Sequence variants of a minibinder against a Flavobacteriaceae EthD domain-containing protein

The starting design was a helical minibinder of 83 residues that rested its first two helices against an EthD domain-containing protein from Flavobacteriaceae.

Target sequence: MIKLTVLYPNNADVKFDKEYYTKQHSQLLSELLGDAIVASDVNFGLTGATPYIAAPYVVIANLTFASLDSFEKSFGANAAAILADLPNFTNAQPLVQISEVV

Starting design: SSPRDRFILSQLKNIVDFYLNFFPHATAEKFAQFMLDLVRVLKGKGIKIFLIKALIEYAKEILENRFGVSGEEMKRELEALLN

Computed backbone of the complex, before any changes:
């Protein structure tokens, strides 16, 4: 299994619309990617390692796909539509990692 | 250009930058295909043609500076979508 992890950095200037993300963006992902998404989760940052340290990421989103080929055929084919939606909920430039789930 | 148009163009450029973050090893060909798809999406959203043309120039610079290939063919193909 392959996991796409998208990390939205936390800083003084970040804006992130959590309601839009959980409703409109989540619905868009479901419509475009459908059955290719094996699992997903969205994590809103609370703190870093202690309650006095700011969370390094305001949001961490995970999408799990059956294979790299499945990810490329689904997300890759819909990348323009998915990425065109990002300015509707954030000004952040996300970090991206693709990982093998063991 | 108006302040609103400048803001919209900066958002459009951010979309292209996001793609390069998601696919840092994309070939010039895959980048050009993404730009074809993006121009179709933006036209469908009613984005003004002159803003899309400015974005096409930005993408041409990326092909030339990052990928080291001519952007003229991609530019012609993208502009053909705008007739």
């Amino acid at each position: 299994m392959i996991k796409l992890t998208v990390l939205y950095p936390n800083n003084a200037d970040v804006k992130f619309d959590k309601e839009y993300y959980t409703k409109q963006h989540s619905q868009l992902l479901s419509e475009l990617l459908g059955d290719a998404i094996v699992a997903s989760d969205v994590n809103f940052g609370l703190t870093g390692a202690t309650p006095y340290i700011a969370a390094p990421y305001v949001v961490i989103a995970n999408l799990t796909f059956a294979s790299l080929d499945s990810f490329e055929k689904s997300f890759g084919a819909n990348a323009a539509a998915i990425l065109a939606d990002l300015p509707n909920f954030t000004n952040a430039q996300p970090l991206v990692q693709i990982s093998e789930v063991v | 250009s108006s302040p609103r148009d400048r803001f919209i163009l900066s958002q459009l450029k951010n979309i292209v930058d996001f793609y390069l973050n998601f696919f840092p090893h994309a070939t010039a060909e895959k980048f050009a295909q993404f730009m074809l798809d993006l121009v179709r999406v933006l036209k469908g959203k009613g984005i003004k043609i002159f803003l899309i043309k400015a974005l096409i120039e930005y993408a041409k610079e990326i092909l030339e500076n990052r990928f080291g290939v001519s952007g003229e063919e991609m530019k012609r193909e993208l502009e053909a979508l705008l007739n």

On the binder's first helix, Ile15 lay against target Leu83 and Ala84, Phe18 against target Leu83, Leu86, Gln93 and Pro94, and Tyr19 against target Ala79. Binder Phe22 bridged the target's helical Phe75 and Leu83 and its strand residues Leu4 and Val96. In the following loop, binder Phe23 covered target Phe71, Phe75 and Gly76. From the second helix, binder Phe34, Leu38 and Val41 met the target's run of Ala79, Ala80 and Ala81. All structures, and the effect of every sequence change, were predicted rather than measured.

The first candidate carried the binder mutations p.Phe23Tyr + p.Val41Trp, replacing the ring over target Phe71, Phe75 and Gly76 and the valine on target Ala81. It came out behind the starting design in the prediction. Trp41 reached target Ala84 as well as Ala81, but Tyr23 only grazed its patch. A hydroxyl may suit that nonpolar surface poorly, although the tryptophan could also have contributed.

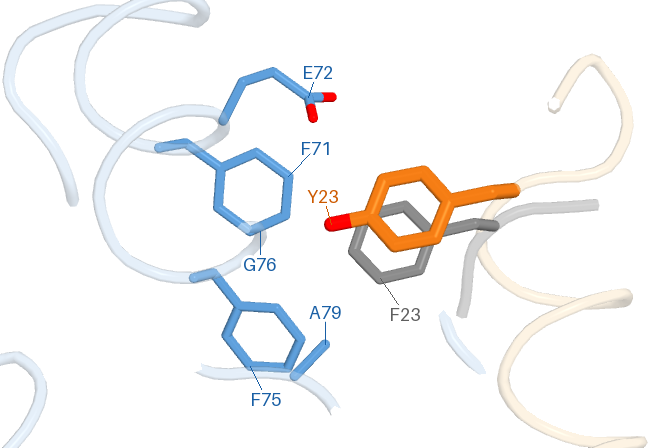
The p.Phe23Tyr site near target Phe71, Phe75 and Gly76, with the old side chain in gray, the new one in orange and target residues in blue. In every panel, a dashed line is a polar contact in that particular model; some don't hold up in repeat predictions, and the text doesn't count them.

In p.Ile15Val + p.Asp17Leu + p.Phe22Ile, the isoleucine had touched target Leu83 and Ala84, the aspartate nothing consistently, and the phenylalanine target Leu4, Phe75, Leu83 and Val96. Computed binding went up sharply, making this the incumbent, the best design so far and the base for further mutations. Val15 added target Pro87, Ile22 exchanged target Leu4 for Phe71, and Leu17 stayed off the interface. Binder Phe18 also gained target Val96. A smaller residue at 22 may have let the helix settle better, though no mutation was tested alone.

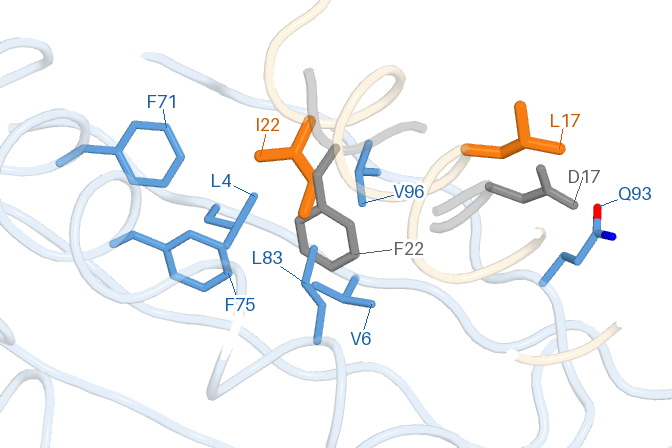
The p.Phe22Ile and p.Asp17Leu sites with target Leu4, Phe71, Phe75, Leu83 and Val96.

Next, p.Asn14Tyr + p.Ile22Trp altered a residue lying on target Gln93 and one nestled among target Phe71, Phe75, Leu83 and Val96. The prediction put it far behind the incumbent. Tyr14 found no lasting partner, and Trp22 kept only target Phe75 and Val96. Binder Tyr19 lost target Ala79 and binder Phe23 lost target Phe71, suggesting that the added bulk lifted neighbouring residues away.

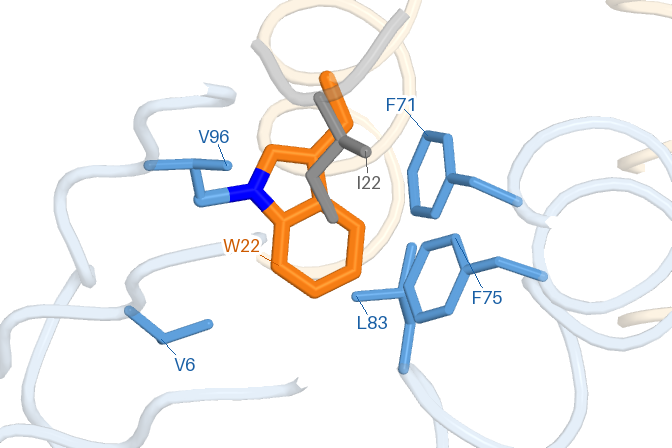
The p.Ile22Trp site among target Phe71, Phe75, Leu83 and Val96.

The candidate p.Tyr19Phe + p.Phe23Ser + p.Leu38Phe changed the tyrosine on target Ala79, the ring over target Phe71, Phe75 and Gly76, and a leucine now just brushing target Ala80 and Ala84. Computed binding went down steeply. The binder could not be placed reliably, so its new contacts were unknown. Loss of the loop's aromatic ring was one plausible cause.

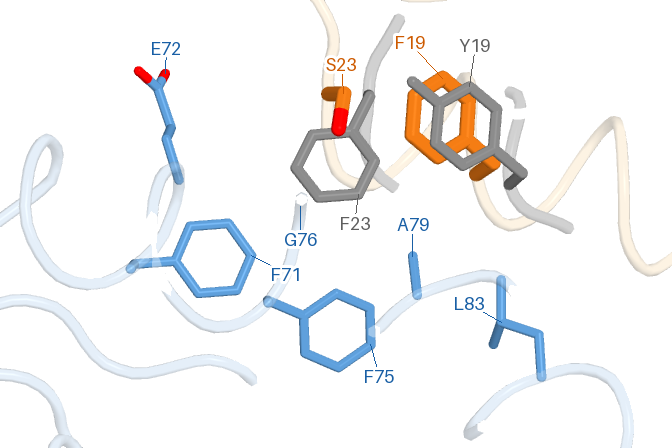
The p.Phe23Ser and p.Tyr19Phe sites beside target Phe71, Phe75, Gly76 and Ala79.

With p.Gln11Met + p.Asn14Gln + p.Asp37Tyr, the residues replaced had touched, respectively, target Pro87, target Gln93 and, faintly, target Ala77 and Ala80. This candidate fell far behind in the prediction. No dependable arrangement of the complex emerged, and the modest contacts of the old residues did not explain so large a drop.

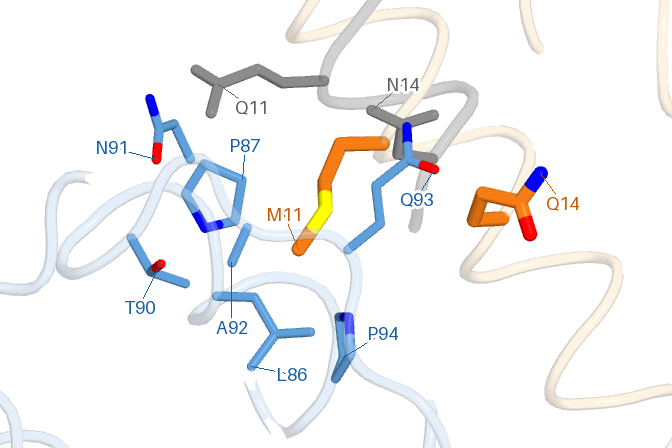
The p.Gln11Met and p.Asn14Gln sites near target Pro87, Thr90, Asn91 and Gln93.

The pair p.Gln11Phe + p.Tyr19Val replaced the binder's partners for target Pro87 and Ala79. Computed binding dropped a long way, and the binder's position became uncertain. Valine may have been too short to stand in for tyrosine, or a ring at 11 may have crowded the proline.

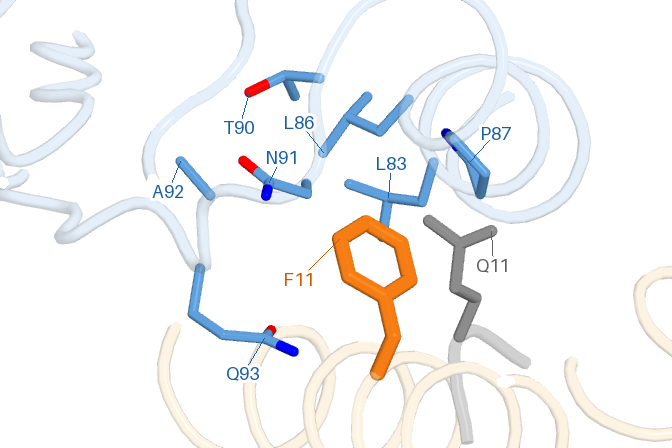
The p.Gln11Phe site with target Leu86, Pro87 and Thr90.

In p.Val15Ala + p.Tyr19His + p.Phe23Leu, the valine had met target Leu83, Ala84 and Pro87, the tyrosine target Ala79, and the phenylalanine target Phe71, Phe75 and Gly76. The result trailed the incumbent by a wide predicted margin. Ala15 kept only target Leu83, Leu23 kept only target Phe71, and His19 skimmed target Ala79 and Leu83. Binder Phe18 lost target Leu86, and binder Ile22 lost target Leu83. Binder Phe7 picked up target Pro87, Thr90 and Asn91, apparently too little to offset the thinner central packing.

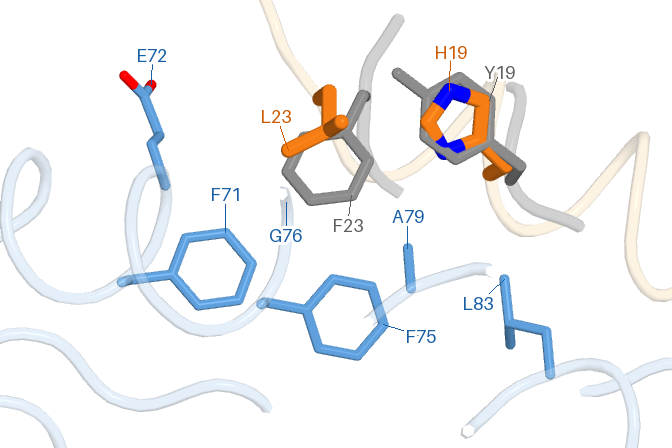
The p.Phe23Leu and p.Tyr19His sites facing target Phe71, Phe75, Ala79 and Leu83.

Another candidate, p.Asn14His + p.Tyr19Glu + p.Phe34His, changed the asparagine on target Gln93, the tyrosine on target Ala79 and the phenylalanine across target Ala79 and Ala80. It came out far behind in the prediction, with no trustworthy placement. Alanine side chains offer no hydrogen bonds, so covering them with charged or polar groups probably cost hydration for little return.

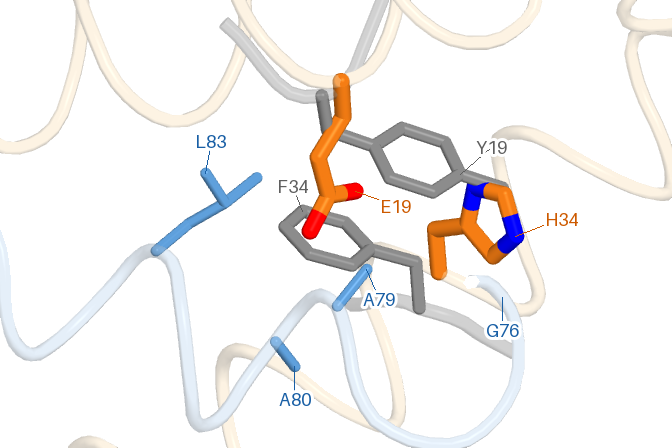
The p.Phe34His and p.Tyr19Glu sites over target Ala79, Ala80 and Leu83.

The mutations p.Gln11Phe + p.Ile22Arg + p.Phe34Gly replaced the glutamine on target Pro87, the isoleucine among target Phe71, Phe75, Leu83 and Val96, and the ring on target Ala79 and Ala80. A large fall in computed binding followed, and the interface was left unresolved. Arginine would bring charge into a hydrophobic patch, while glycine would remove packing and could loosen the second helix.

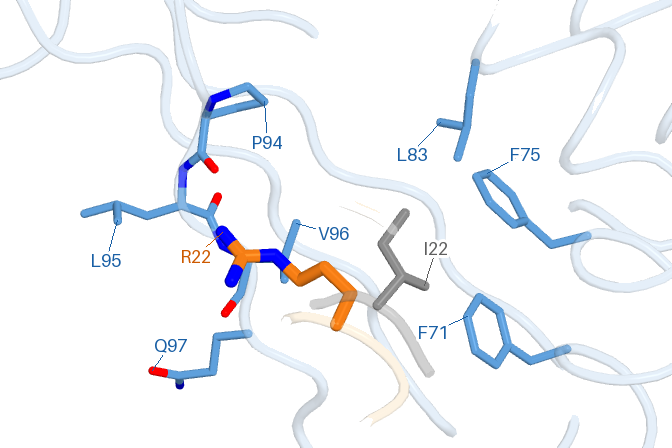
The p.Ile22Arg variant laid onto the earlier design's pose, with target Phe71, Phe75, Leu83 and Val96.

In p.Asn14Gly + p.Val15Ile + p.Leu17Asp, positions 15 and 17 returned to their starting residues. The asparagine had touched target Gln93, the valine target Leu83, Ala84 and Pro87, and the leucine nothing steadily. Computed binding went up, and the candidate became the incumbent. Gly14 only grazed target Gln93, while Ile15 lay on target Leu83 and Pro87. Binder Phe23, Phe34 and Lys45 gained target Glu72, Leu83 and Ala84 respectively, although binder Val41 lost target Ala81. Removing the side chain at 14 may have allowed a closer fit, but its share could not be separated.

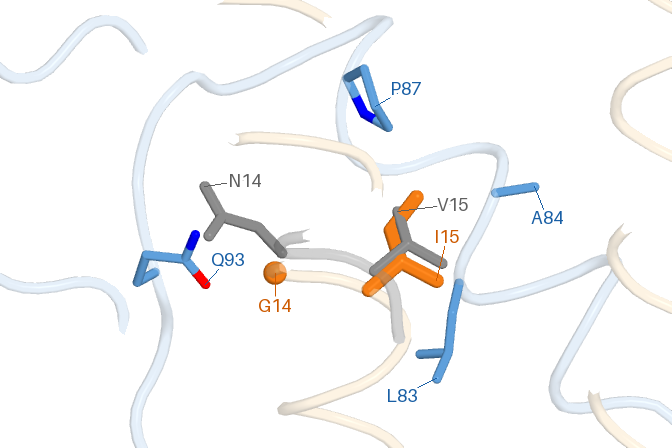
The p.Val15Ile and p.Asn14Gly sites with target Leu83, Ala84, Pro87 and Gln93.

Then p.Phe23Arg + p.Lys45Ala exchanged the ring on target Phe71, Glu72, Phe75 and Gly76 and the lysine on target Ala84. The prediction placed it far behind. Arg23 merely brushed target Phe71, Glu72 and Gly76, and Ala45 had no stable contact. Binder Phe18 and Ile22 lost target Leu86 and Leu83 respectively. Despite the nearby glutamate, the patch seemed to prefer a nonpolar ring to a positive charge.

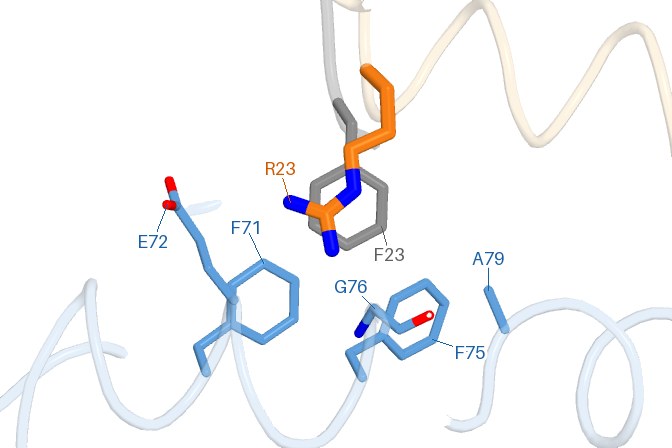
The p.Phe23Arg site beside target Phe71, Glu72, Phe75 and Gly76.

The candidate p.Ile15Leu + p.Ile22Ala + p.Phe34Val changed three residues surrounding target Leu83. The first had also touched target Pro87, the second target Phe71, Phe75 and Val96, and the third target Ala79 and Ala80. Computed binding went down greatly. Leu15 met target Leu83 and Leu86, Ala22 kept only target Val96, and Val34 scarcely reached target Ala80. Binder Phe18 lost target Leu86, while binder Phe7 gained target Asn91 and binder Ser10 hydrogen-bonded to target Gln93. The combined changes probably shifted the binder toward that target loop at the expense of hydrophobic packing.

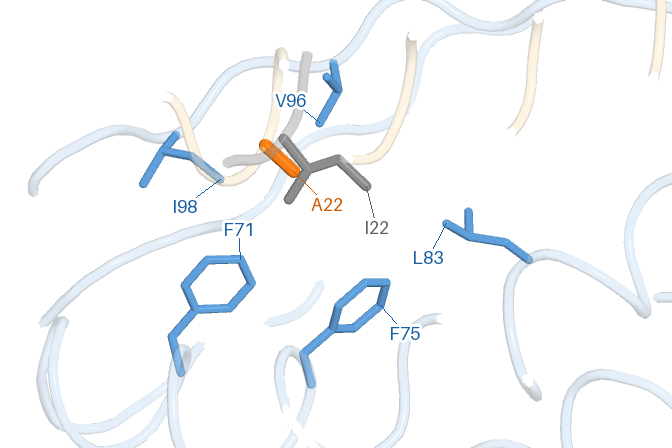
The p.Ile22Ala site with target Phe71, Phe75, Leu83, Val96 and Ile98.

In p.Asn21Ala + p.Leu78Ala, the asparagine had lightly touched target Val96, and the leucine, on the binder's fourth helix, had no regular target contact. This candidate came out ahead in the prediction and took over as incumbent. Ala21 still only brushed target Val96 and Ala78 remained off the interface, but binder Phe18 gained target Val6. The mutated residues' contacts did not explain the gain; alanine's preference for helices may have steadied the first helix.

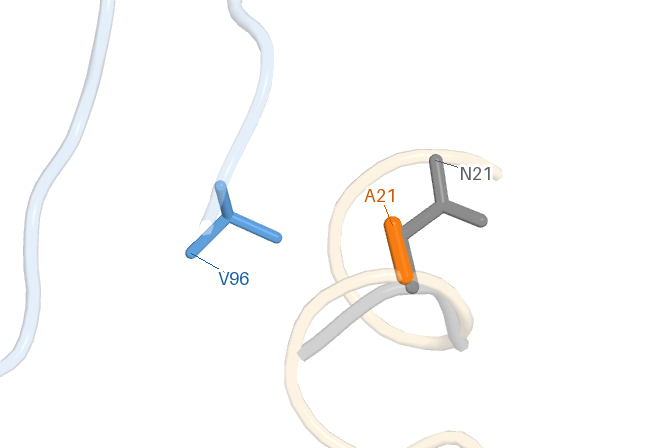
The p.Asn21Ala site next to target Val96.

On the second helix, p.Leu38Tyr + p.Val41Glu replaced a leucine grazing target Ala80 and Ala84 and a valine that now rested on target Ala80 and Ala81. Computed binding went down. Yet Tyr38 settled on target Ala84, and Glu41 touched all three of those alanines. The cost of holding a carboxylate against methyl groups may have outweighed the extra contact.

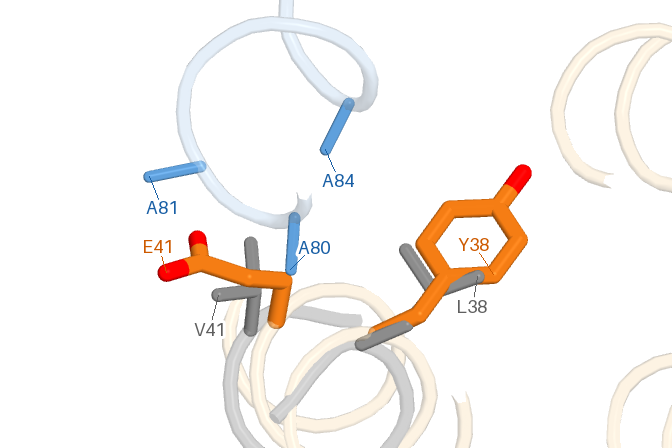
The p.Val41Glu and p.Leu38Tyr sites along target Ala80, Ala81 and Ala84.

With p.Gly14Leu + p.Ile22Tyr + p.Phe34Trp, the changes fell on a glycine whose backbone now hydrogen-bonded to target Gln93, the isoleucine among target Phe71, Phe75, Leu83 and Val96, and the ring on target Ala79, Ala80 and Leu83. The candidate landed far behind in the prediction. No clear binding geometry was found, perhaps because three enlarged residues could not fit together.

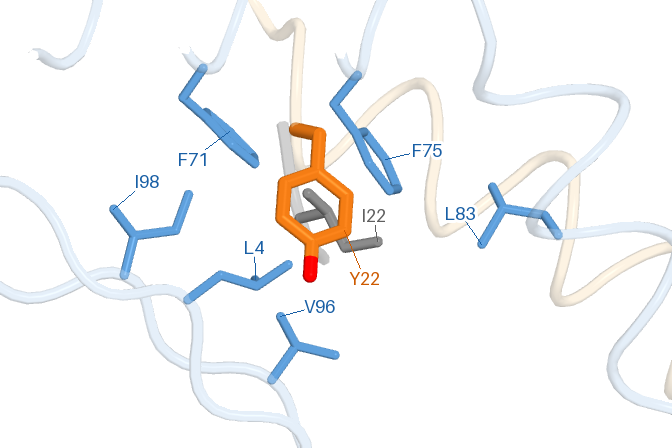
The p.Ile22Tyr site amid target Leu4, Phe71, Phe75, Leu83 and Val96.

In p.Phe18His + p.Ile22Tyr + p.Lys45Gly, the phenylalanine had sat among target Val6, Leu83, Leu86, Pro94 and Val96, the isoleucine on target Phe71, Phe75, Leu83 and Val96, and the lysine on target Ala84. Computed binding fell heavily. His18 hydrogen-bonded to target Gln93 but lost Val6 and Val96, Tyr22 traded target Phe71 for Leu4, and Gly45 made no lasting contact. Binder Ile15 gained target Ala84, but binder Gly14 lost its hydrogen bond and binder Phe34 lost target Leu83. The new polar bond apparently could not make up for poorer nonpolar packing.

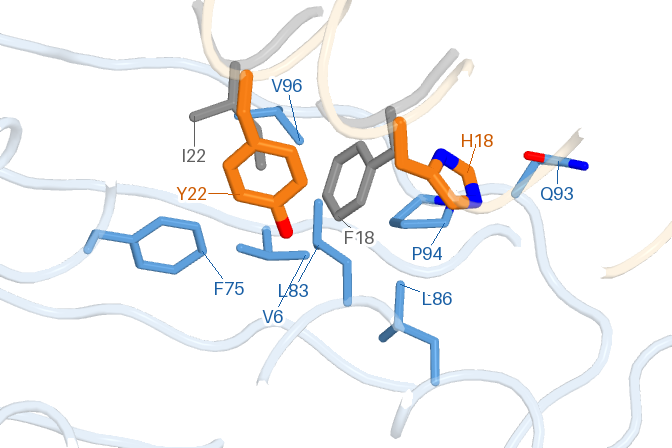
The p.Phe18His and p.Ile22Tyr sites with target Val6, Phe75, Leu83, Gln93 and Val96.

The candidate p.Asp17Glu + p.Ala21Ser + p.Ile22Ala changed residues in light contact with target Gln93 and Val96, along with the isoleucine on target Phe71, Phe75, Leu83 and Val96. It came out about level in the prediction, and the incumbent stayed. Glu17 had no steady partner, Ser21 brushed target Val96, and Ala22 only skimmed target Phe71, Val96 and Ile98. Binder Phe18 gained target Phe75, perhaps compensating. This suggested that the earlier drop with alanine at 22 depended on the accompanying mutations at 15 and 34.

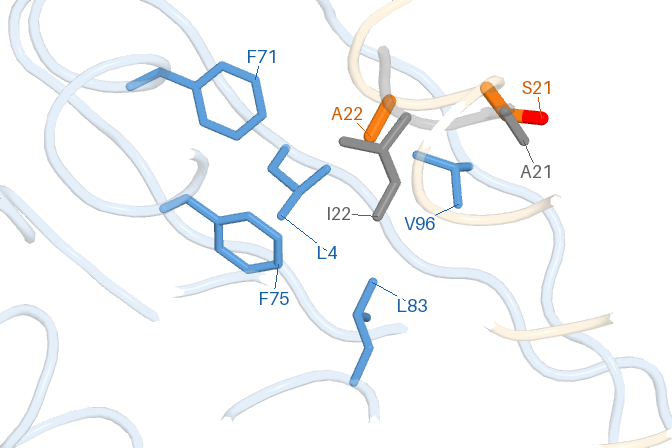
The p.Ile22Ala and p.Ala21Ser sites near target Phe71, Phe75, Leu83 and Val96.

The best design overall was the incumbent produced by p.Asn21Ala + p.Leu78Ala. It differed from the start by p.Asn14Gly + p.Asn21Ala + p.Phe22Ile + p.Leu78Ala and stood far ahead of it in the prediction, with a confidently modelled interface.

Final design: SSPRDRFILSQLKGIVDFYLAIFPHATAEKFAQFMLDLVRVLKGKGIKIFLIKALIEYAKEILENRFGVSGEEMKREAEALLN

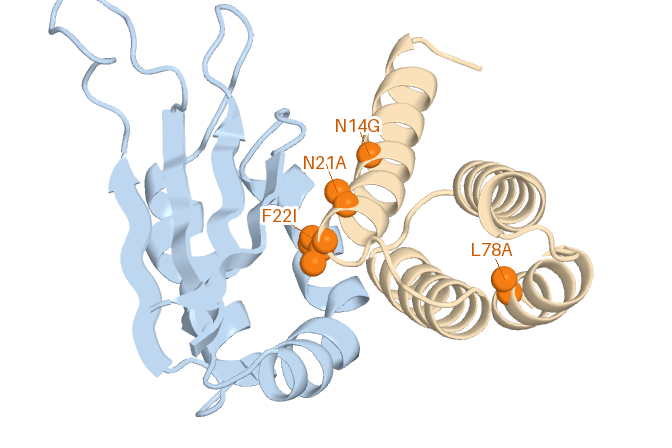
The whole final complex, with the target in pale blue, the binder in pale orange and side chains that differ from the start as orange spheres.

The predictions favored a closely fitted hydrophobic face around target Leu83, although mutations always came in groups, so each preference remained an inference. The interface rested on binder Phe18 reaching toward the target's strands, binder Phe23 over target Phe71 and Phe75, and binder Tyr19 and Phe34 over the target's alanines. Binder position 15 did best with a β-branched isoleucine or valine, and position 22 with a compact nonpolar residue, isoleucine or, in one setting, alanine. Glycine at 14, alanine at 21, valine at 41 and lysine at 45 completed the favored binder surface. The predictions disfavored candidates with large rings or arginine at 22, residues larger than asparagine at 14, replacements for Gln11 or the four central aromatics, or acidic side chains facing the target's alanines.